Q: What chemical problem does this site pose?

A: The target, a hemerythrin domain-containing protein from a Candidatus Bathyarchaeota archaeon, presents helices where greasy side chains lie among charged ones. A binder must cover the former while accommodating the latter. The structures and binding effects here all come from computation, not experiment.

Q: We begin with two sequences.

Target: MKVINLTKIDPISQFRSEHVKIRDALLDLIDAINKRDAPKALEILSQLNVIVGPHFRWEEESLYPVMERFFGRQYLEYLLSAHDRIVRRAKDLLEILSVKEIKPEQAETLSSIVRNEIIPHTIECDGISLFAEKLSEEEMEKLRNDLERTHKEGVPLLEWAEKIKDEERIRRGLKARALT

Starting minibinder: QDLSEEELAKLLKKMARYNFEIWKKIYGDEDEDEELEKKFNKFMDKKFSENIEETVKNPHEFFQKLQKFFKELFKK

Folding the sequences together gives this model.
Amino acid sequence: MKVINLTKIDPISQFRSEHVKIRDALLDLIDAINKRDAPKALEILSQLNVIVGPHFRWEEESLYPVMERFFGRQYLEYLLSAHDRIVRRAKDLLEILSVKEIKPEQAETLSSIVRNEIIPHTIECDGISLFAEKLSEEEMEKLRNDLERTHKEGVPLLEWAEKIKDEERIRRGLKARALT
Amino acid sequence: QDLSEEELAKLLKKMARYNFEIWKKIYGDEDEDEELEKKFNKFMDKKFSENIEETVKNPHEFFQKLQKFFKELFKK
Repeated sequence: MKVINLTKIDPISQFRSEHVKIRDALLDLIDAINKRDAPKALEILSQLNVIVGPHFRWEEESLYPVMERFFGRQYLEYLLSAHDRIVRRAKDLLEILSVKEIKPEQAETLSSIVRNEIIPHTIECDGISLFAEKLSEEEMEKLRNDLERTHKEGVPLLEWAEKIKDEERIRRGLKARALT
Repeated sequence: QDLSEEELAKLLKKMARYNFEIWKKIYGDEDEDEELEKKFNKFMDKKFSENIEETVKNPHEFFQKLQKFFKELFKK
């Protein structure tokens, strides 16, 4: 009897597919913002909150640690800082778009943030995934298991960000002591 | 295991090309494609023909410079 492993998901293929979906939604968000359609923009932000949460969590808990031996800790800290900035921008977007009226200057500022600060980060992470060609079978199994776990738990972005704030304070304290 | 300098350089080039194609798809204009290619190839030649040892020993700096290069290249 031949065994076909239909449950063996390629975590890198799914990761890249998620970036395509995220970028498409970000472009739609820019369009809604430029049309000053706050209800549509909020709908898209709600969808992004659900998609990006497990996506960021998997990167932070699994992909970035596995890639550390190739890029070094300093680059991982740079990527984590980008995640923190994106979370702050997501909160800014939500706050401004929740008001009754979007002014033209606000629309220009918000669409610029999405286009020039958020979208570029998704692209740099796509390139990192090419180093998966050099991962061991054990490393790929970790990526797969963590992808299944993070996406099954499905913690939305802003909720995940609040959880990591408490844990990050503790980790940053330990890291600061190691560096001295 | 460790990558040789040659293997690392090959992957960095592959990654940079992969990202460049996505940048072109999102921010590019078909009329500008030839000029964008020339500028990208010039950047890559400098990093991998003139400064390959520094590039492969400091991937962090290469990726940050690459991101800055793309932001400037596609600035409107």

How do they meet?

A: Binder helix 1 runs along the target from K134 to R115, while binder helix 3 reaches target F71, Y75 and E124. Each trial mutates the parent, the best binder so far.

Q: In the first trial, is L3->H + M15->V + Q64->R predicted to weaken or strengthen association?

A: Neither, so the parent stays. Loop residue 3 lets go of target F70 and K134, but valine in helix 1 adds target L130 and F131, perhaps compensating. In helix 3, residue 64 moves from target Y78 to Y75.

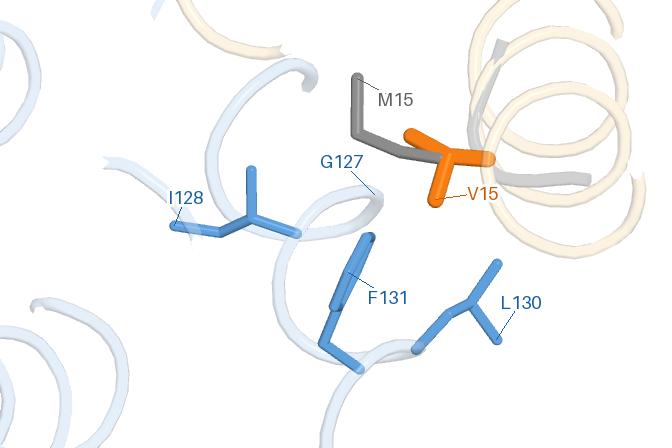
M15->V near target G127, L130 and F131, with old side chains gray, new ones orange and target residues blue. Each close-up shows one of several predicted models, with close polar atoms joined by dashes; the description keeps to bonds found in a majority of the models.

Q: Would E7->D + L12->H + N19->E be expected to mature affinity?

A: No, it stays flat. The shorter D7 drops the salt bridge to target K134, while H12 still meets target F131. E19 trades hydrogen bonds to the backbone of target I123 and G127 for simple contact. None is kept.

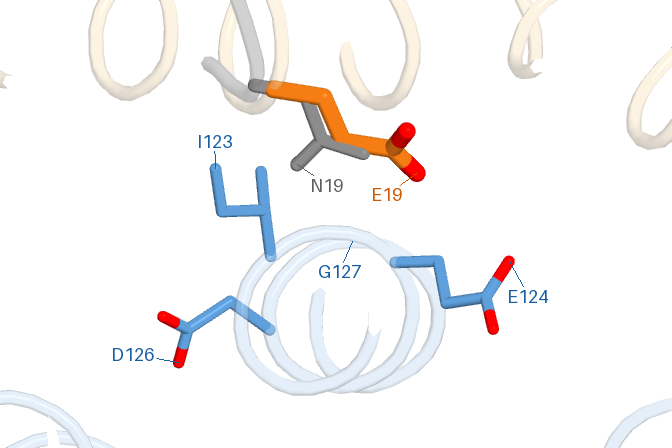
N19->E near target I123 and G127.

Q: Is Q1->R a predicted gain of affinity?

A: No, affinity is unchanged, and Q1 stays. The binder's tip loses a backbone hydrogen bond to target R69 and now only grazes it, suggesting that bond matters little.

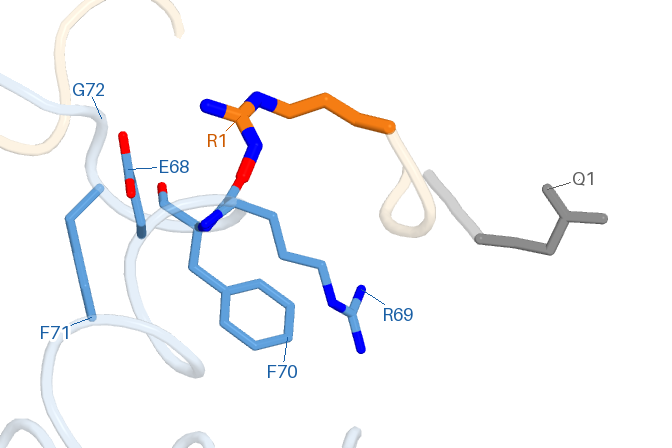
Q1->R near target R69 and F70, with the old binder superimposed on the new pose.

Q: Would F63->Q bind any differently from the parent in the model?

A: Yes, more strongly. Phenylalanine in helix 3 rests against target F71 and Y75. Glutamine keeps both contacts and hydrogen-bonds to Y75, which a phenyl ring cannot do. That bond plausibly helps, as may binder M15 and P59 newly meeting target I128 and F71, respectively. This becomes the parent.

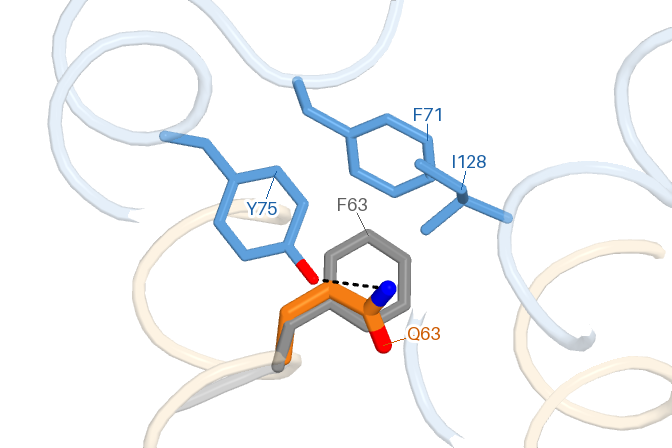
F63->Q beside target F71, Y75 and I128.

Q: What happens to predicted binding with Y18->F + N19->D + K71->H?

A: It probably stays level, so the parent stands. F18 retains target D126 and L130 without the hydroxyl and adds target R16. D19 preserves asparagine's bond to the target G127 backbone, and H71 still touches target P120.

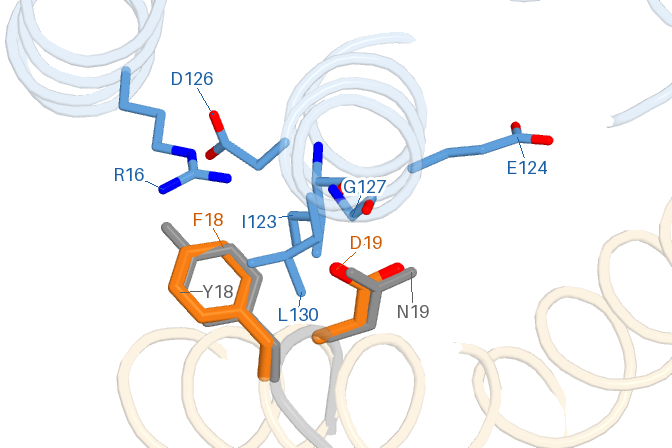
Y18->F + N19->D near target R16, I123, D126, G127 and L130.

Q: Does N19->Q + Y27->F + Q67->S weaken or strengthen the modelled association?

A: Neither, and they are set aside. Backbone hydrogen bonds to target G127, R115 and P120 disappear. However, Q19 reaches target E124, S67 hydrogen-bonds to that same glutamate, and F27 still covers target R115 and I119, so the changes may balance.

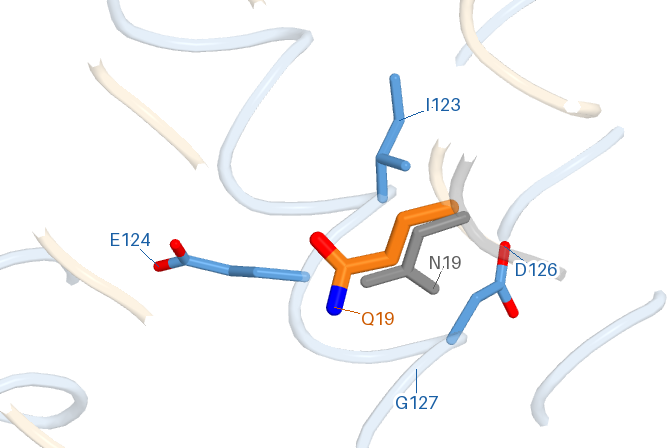
N19->Q near target I123, E124 and G127.

Q: Would M15->E count as affinity-maturing in the predictions?

A: No, it erodes affinity, so M15 stays. Methionine nestles against target G127, I128 and F131. Glutamate keeps G127 and touches target L130, but loses I128 and F131. A charge is probably costly in this greasy patch.

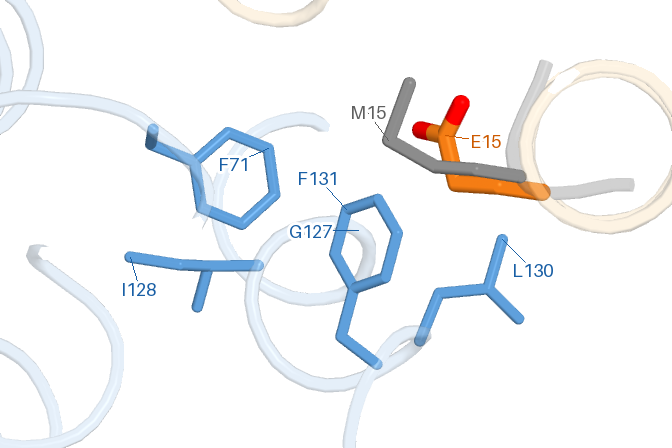
M15->E among target G127, I128, L130 and F131.

Q: Is K14->L + Q63->R + K76->E a computed gain of affinity?

A: No, it reduces affinity, and the parent stands. L14 forfeits the salt bridge to target E133 and only skims target L130. R63 extends to target E124 and I128, and the terminal E76 removes a like charge near target R115. The lost bridge is a suspect, but these mutations are not separated.

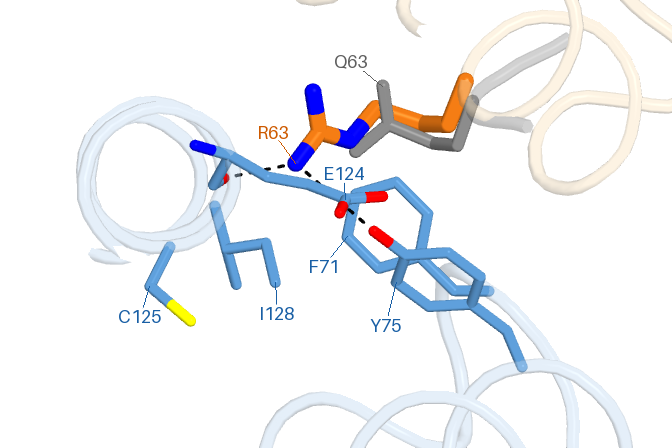
Q63->R near target F71, Y75, E124 and I128.

Q: Would I52->P be expected to bind differently from the parent?

A: No, essentially no differently. Neither residue at this helix 2 position has lasting contact with the target. Proline can disrupt helices, so this is no assurance about folding. I52 stays.

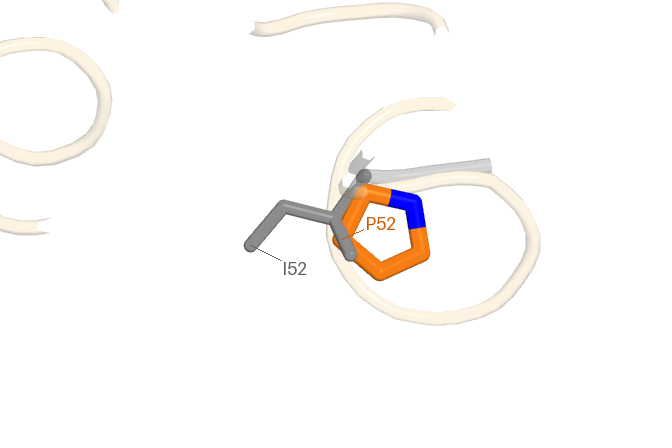
I52->P, with no target residue close enough to draw.

Q: What happens to modelled binding with L8->Q?

A: It probably holds level. Leucine leans on target F131, whereas glutamine just brushes target F70 and F131. This helix 1 contact seems dispensable, though the parent keeps L8.

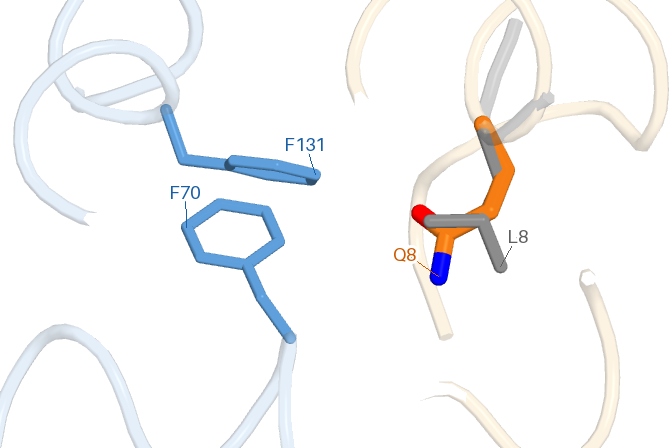
L8->Q near target F70 and F131.

Q: Is Y18->K + Y27->R + P59->K predicted to weaken or strengthen association?

A: To weaken it, so none is kept. K18 forms a salt bridge with target D126 but sits near target R16. R27 hydrogen-bonds to target N116, yet leaves target I119 and puts its charge beside target R115. K59 adds target F70. Repulsion from the target's arginines may outweigh the new bonds.

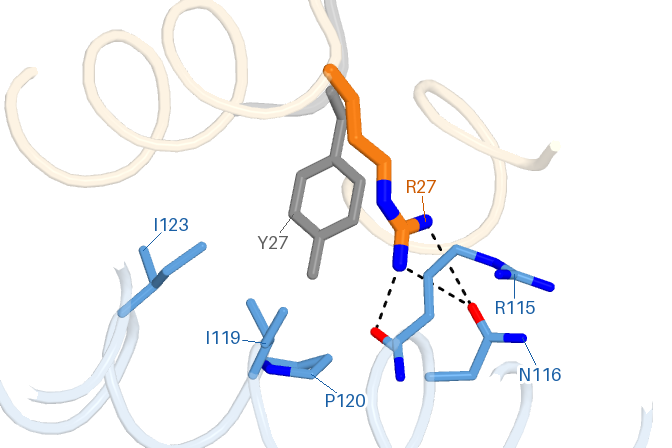
Y27->R near target R115, N116 and I119.

Q: Would K14->R + N19->E + Q64->E mature affinity, as computed?

A: Yes, it does, and all three enter the parent. R14 keeps the bridge to target E133 but leaves target L130. E19 lies against target I123 and G127 without asparagine's backbone bond, and E64 releases target Y78. Meanwhile, binder Q63 gains contact with target E124 and a hydrogen bond to its backbone. That may help, but no single mutation can be credited.

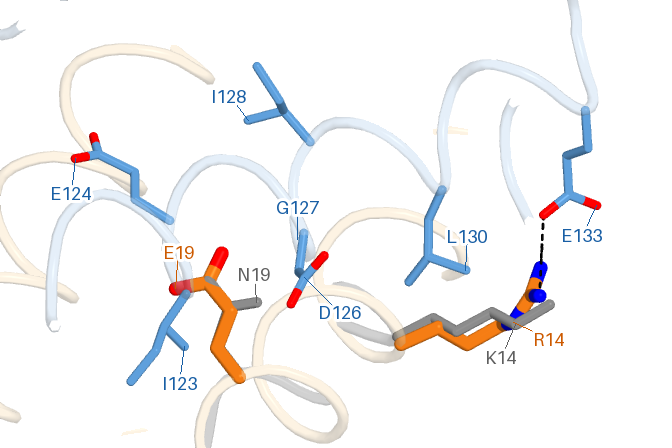
N19->E + K14->R near target I123, G127, L130 and E133.

Q: Is H60->F a gain of affinity in the model?

A: No, affinity is unchanged, and H60 stays. Histidine in helix 3 touches target Y75, and phenylalanine spreads to target Q74 and Y78 too. Binder Q63 loses its bond to the target E124 backbone, possibly offsetting the wider coverage.

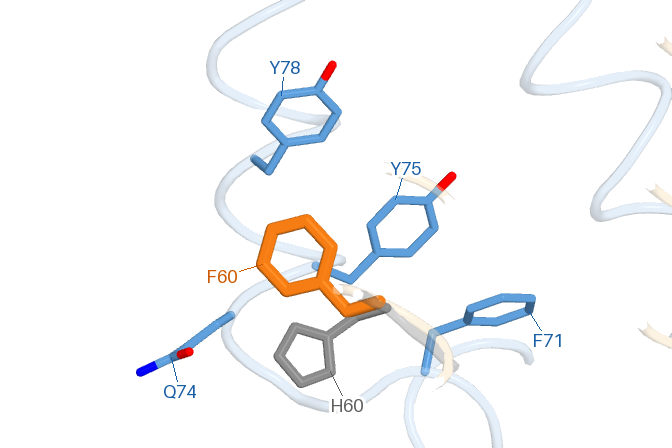
H60->F beside target Q74, Y75 and Y78.

Q: Would E19->N + Y27->F + Q67->T change predicted binding relative to the parent?

A: Yes, it binds more weakly and is dropped. N19 regains the bond to the target G127 backbone and T67 hydrogen-bonds to target E124, while F27 loses the bond to the target R115 backbone. Binder Y18 and Q63 slip from target R16 and E124, respectively. The contacts single out no cause.

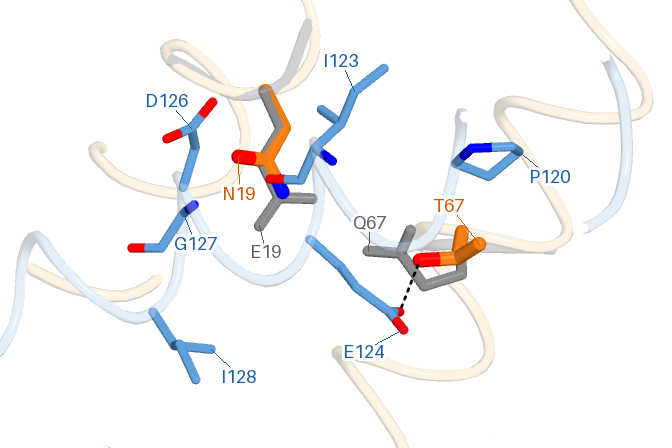
E19->N + Q67->T near target I123, E124 and G127.

Q: What happens to computed binding with Y27->F alone?

A: It probably stays level. The ring still covers target R115 and I119, so the missing hydrogen bond appears unnecessary. That points to residue 19, residue 67 or the combination in the previous trial. Y27 stays.

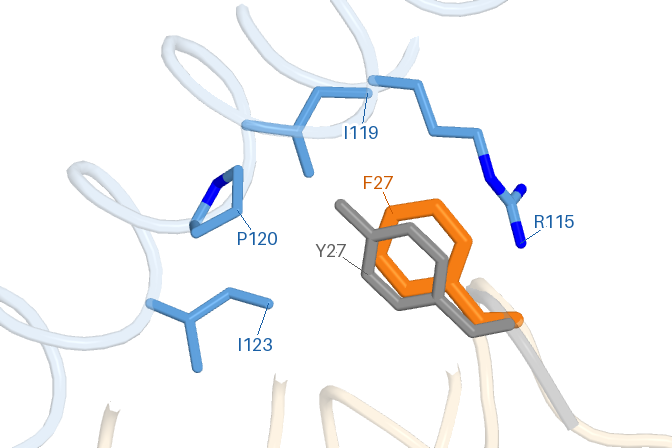
Y27->F beside target R115 and I119.

Q: Does W23->H + Y27->L + N51->E weaken or strengthen the predicted association?

A: Neither, so the parent remains. H23 meets target P120 and I123 as tryptophan does, and L27 retains target R115 and I119. Residue 51 stays clear of the interface. Smaller side chains seem adequate here, even though binder Q63 loses target E124.

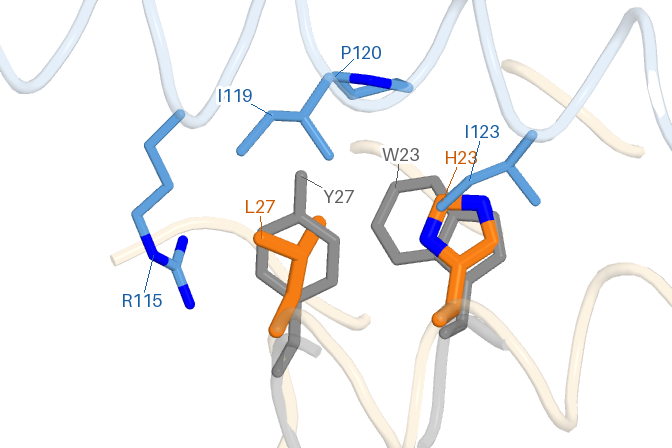
Y27->L + W23->H near target R115, I119, P120 and I123.

Q: Would L11->H + M15->L + Y27->S be expected to mature affinity?

A: No, it erodes affinity and is not kept. H11 hydrogen-bonds to target E133, and L15 keeps methionine's contacts while adding target F131. S27, however, abandons target R115 and I119. That bare patch is a plausible cause, though the other mutations may contribute.

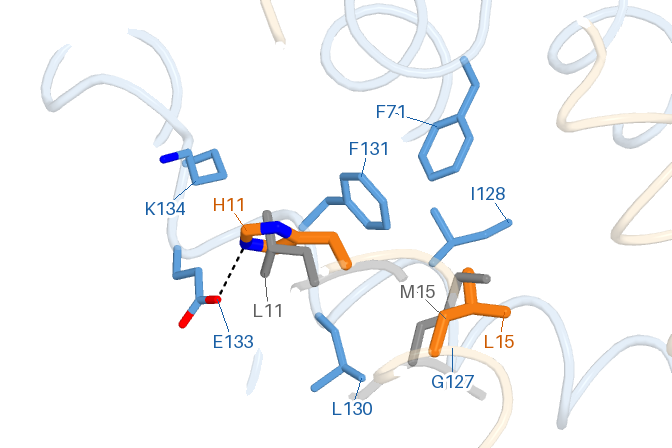
M15->L + L11->H near target G127, I128, F131 and E133.

Q: Is E19->D a predicted gain of affinity?

A: No, it reduces affinity, so E19 stays. The shorter acid keeps target I123 and bonds to the target G127 backbone, but binder Y18 loses target R16 and binder Q63 loses target E124. Length may affect how the helices settle, although D19 is tolerated in an earlier combination, so context seems to matter.

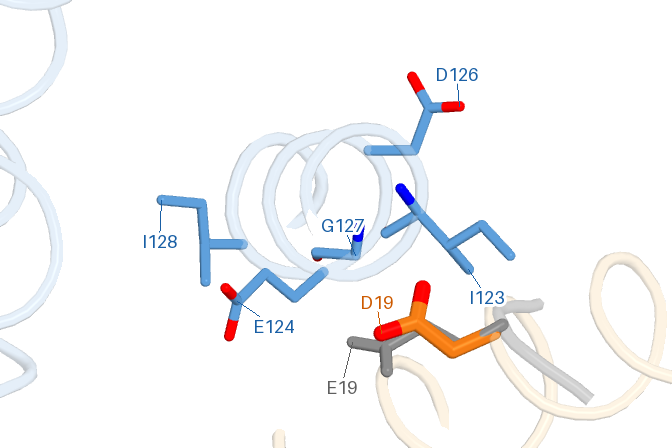
E19->D near target I123, E124 and G127.

Q: Which design comes out best?

A: The one carrying K14->R + N19->E + F63->Q + Q64->E, which has a confidently modelled interface and is predicted to bind better than the start.

Final binder: QDLSEEELAKLLKRMARYEFEIWKKIYGDEDEDEELEKKFNKFMDKKFSENIEETVKNPHEFQEKLQKFFKELFKK

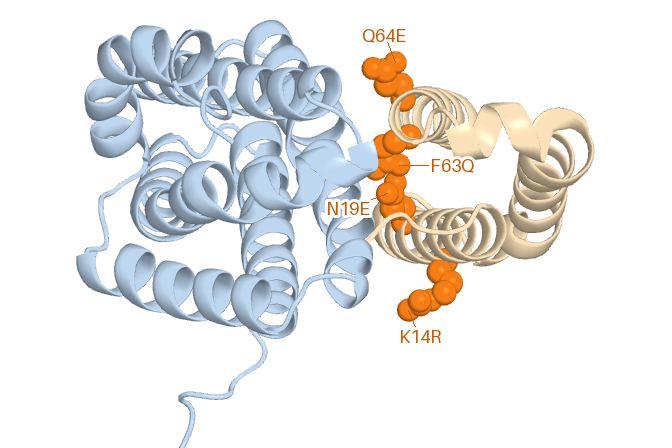
The whole final complex, with the target pale blue, the binder pale orange and side chains that differ from the start as orange spheres.

Q: What does this target want from a binder?

A: The predictions favor a largely nonpolar helix 1 face, with binder L11 and M15 over the target's G127 to K134 stretch, and Y18, I22, W23 and I26 continuing toward target I119. Binder position 27 seems to need enough nonpolar bulk to cover target R115 and I119, which tyrosine, phenylalanine and leucine all supply.

Among polar residues, they favor glutamine at binder 63, bonding to target Y75, and apparently a positive charge at 14, facing target E133. In the final design, glutamate at 19 is preferred to aspartate. They argue against an acid at 15 and, less directly, against serine at 27 or positive charges beside target R16 and R115.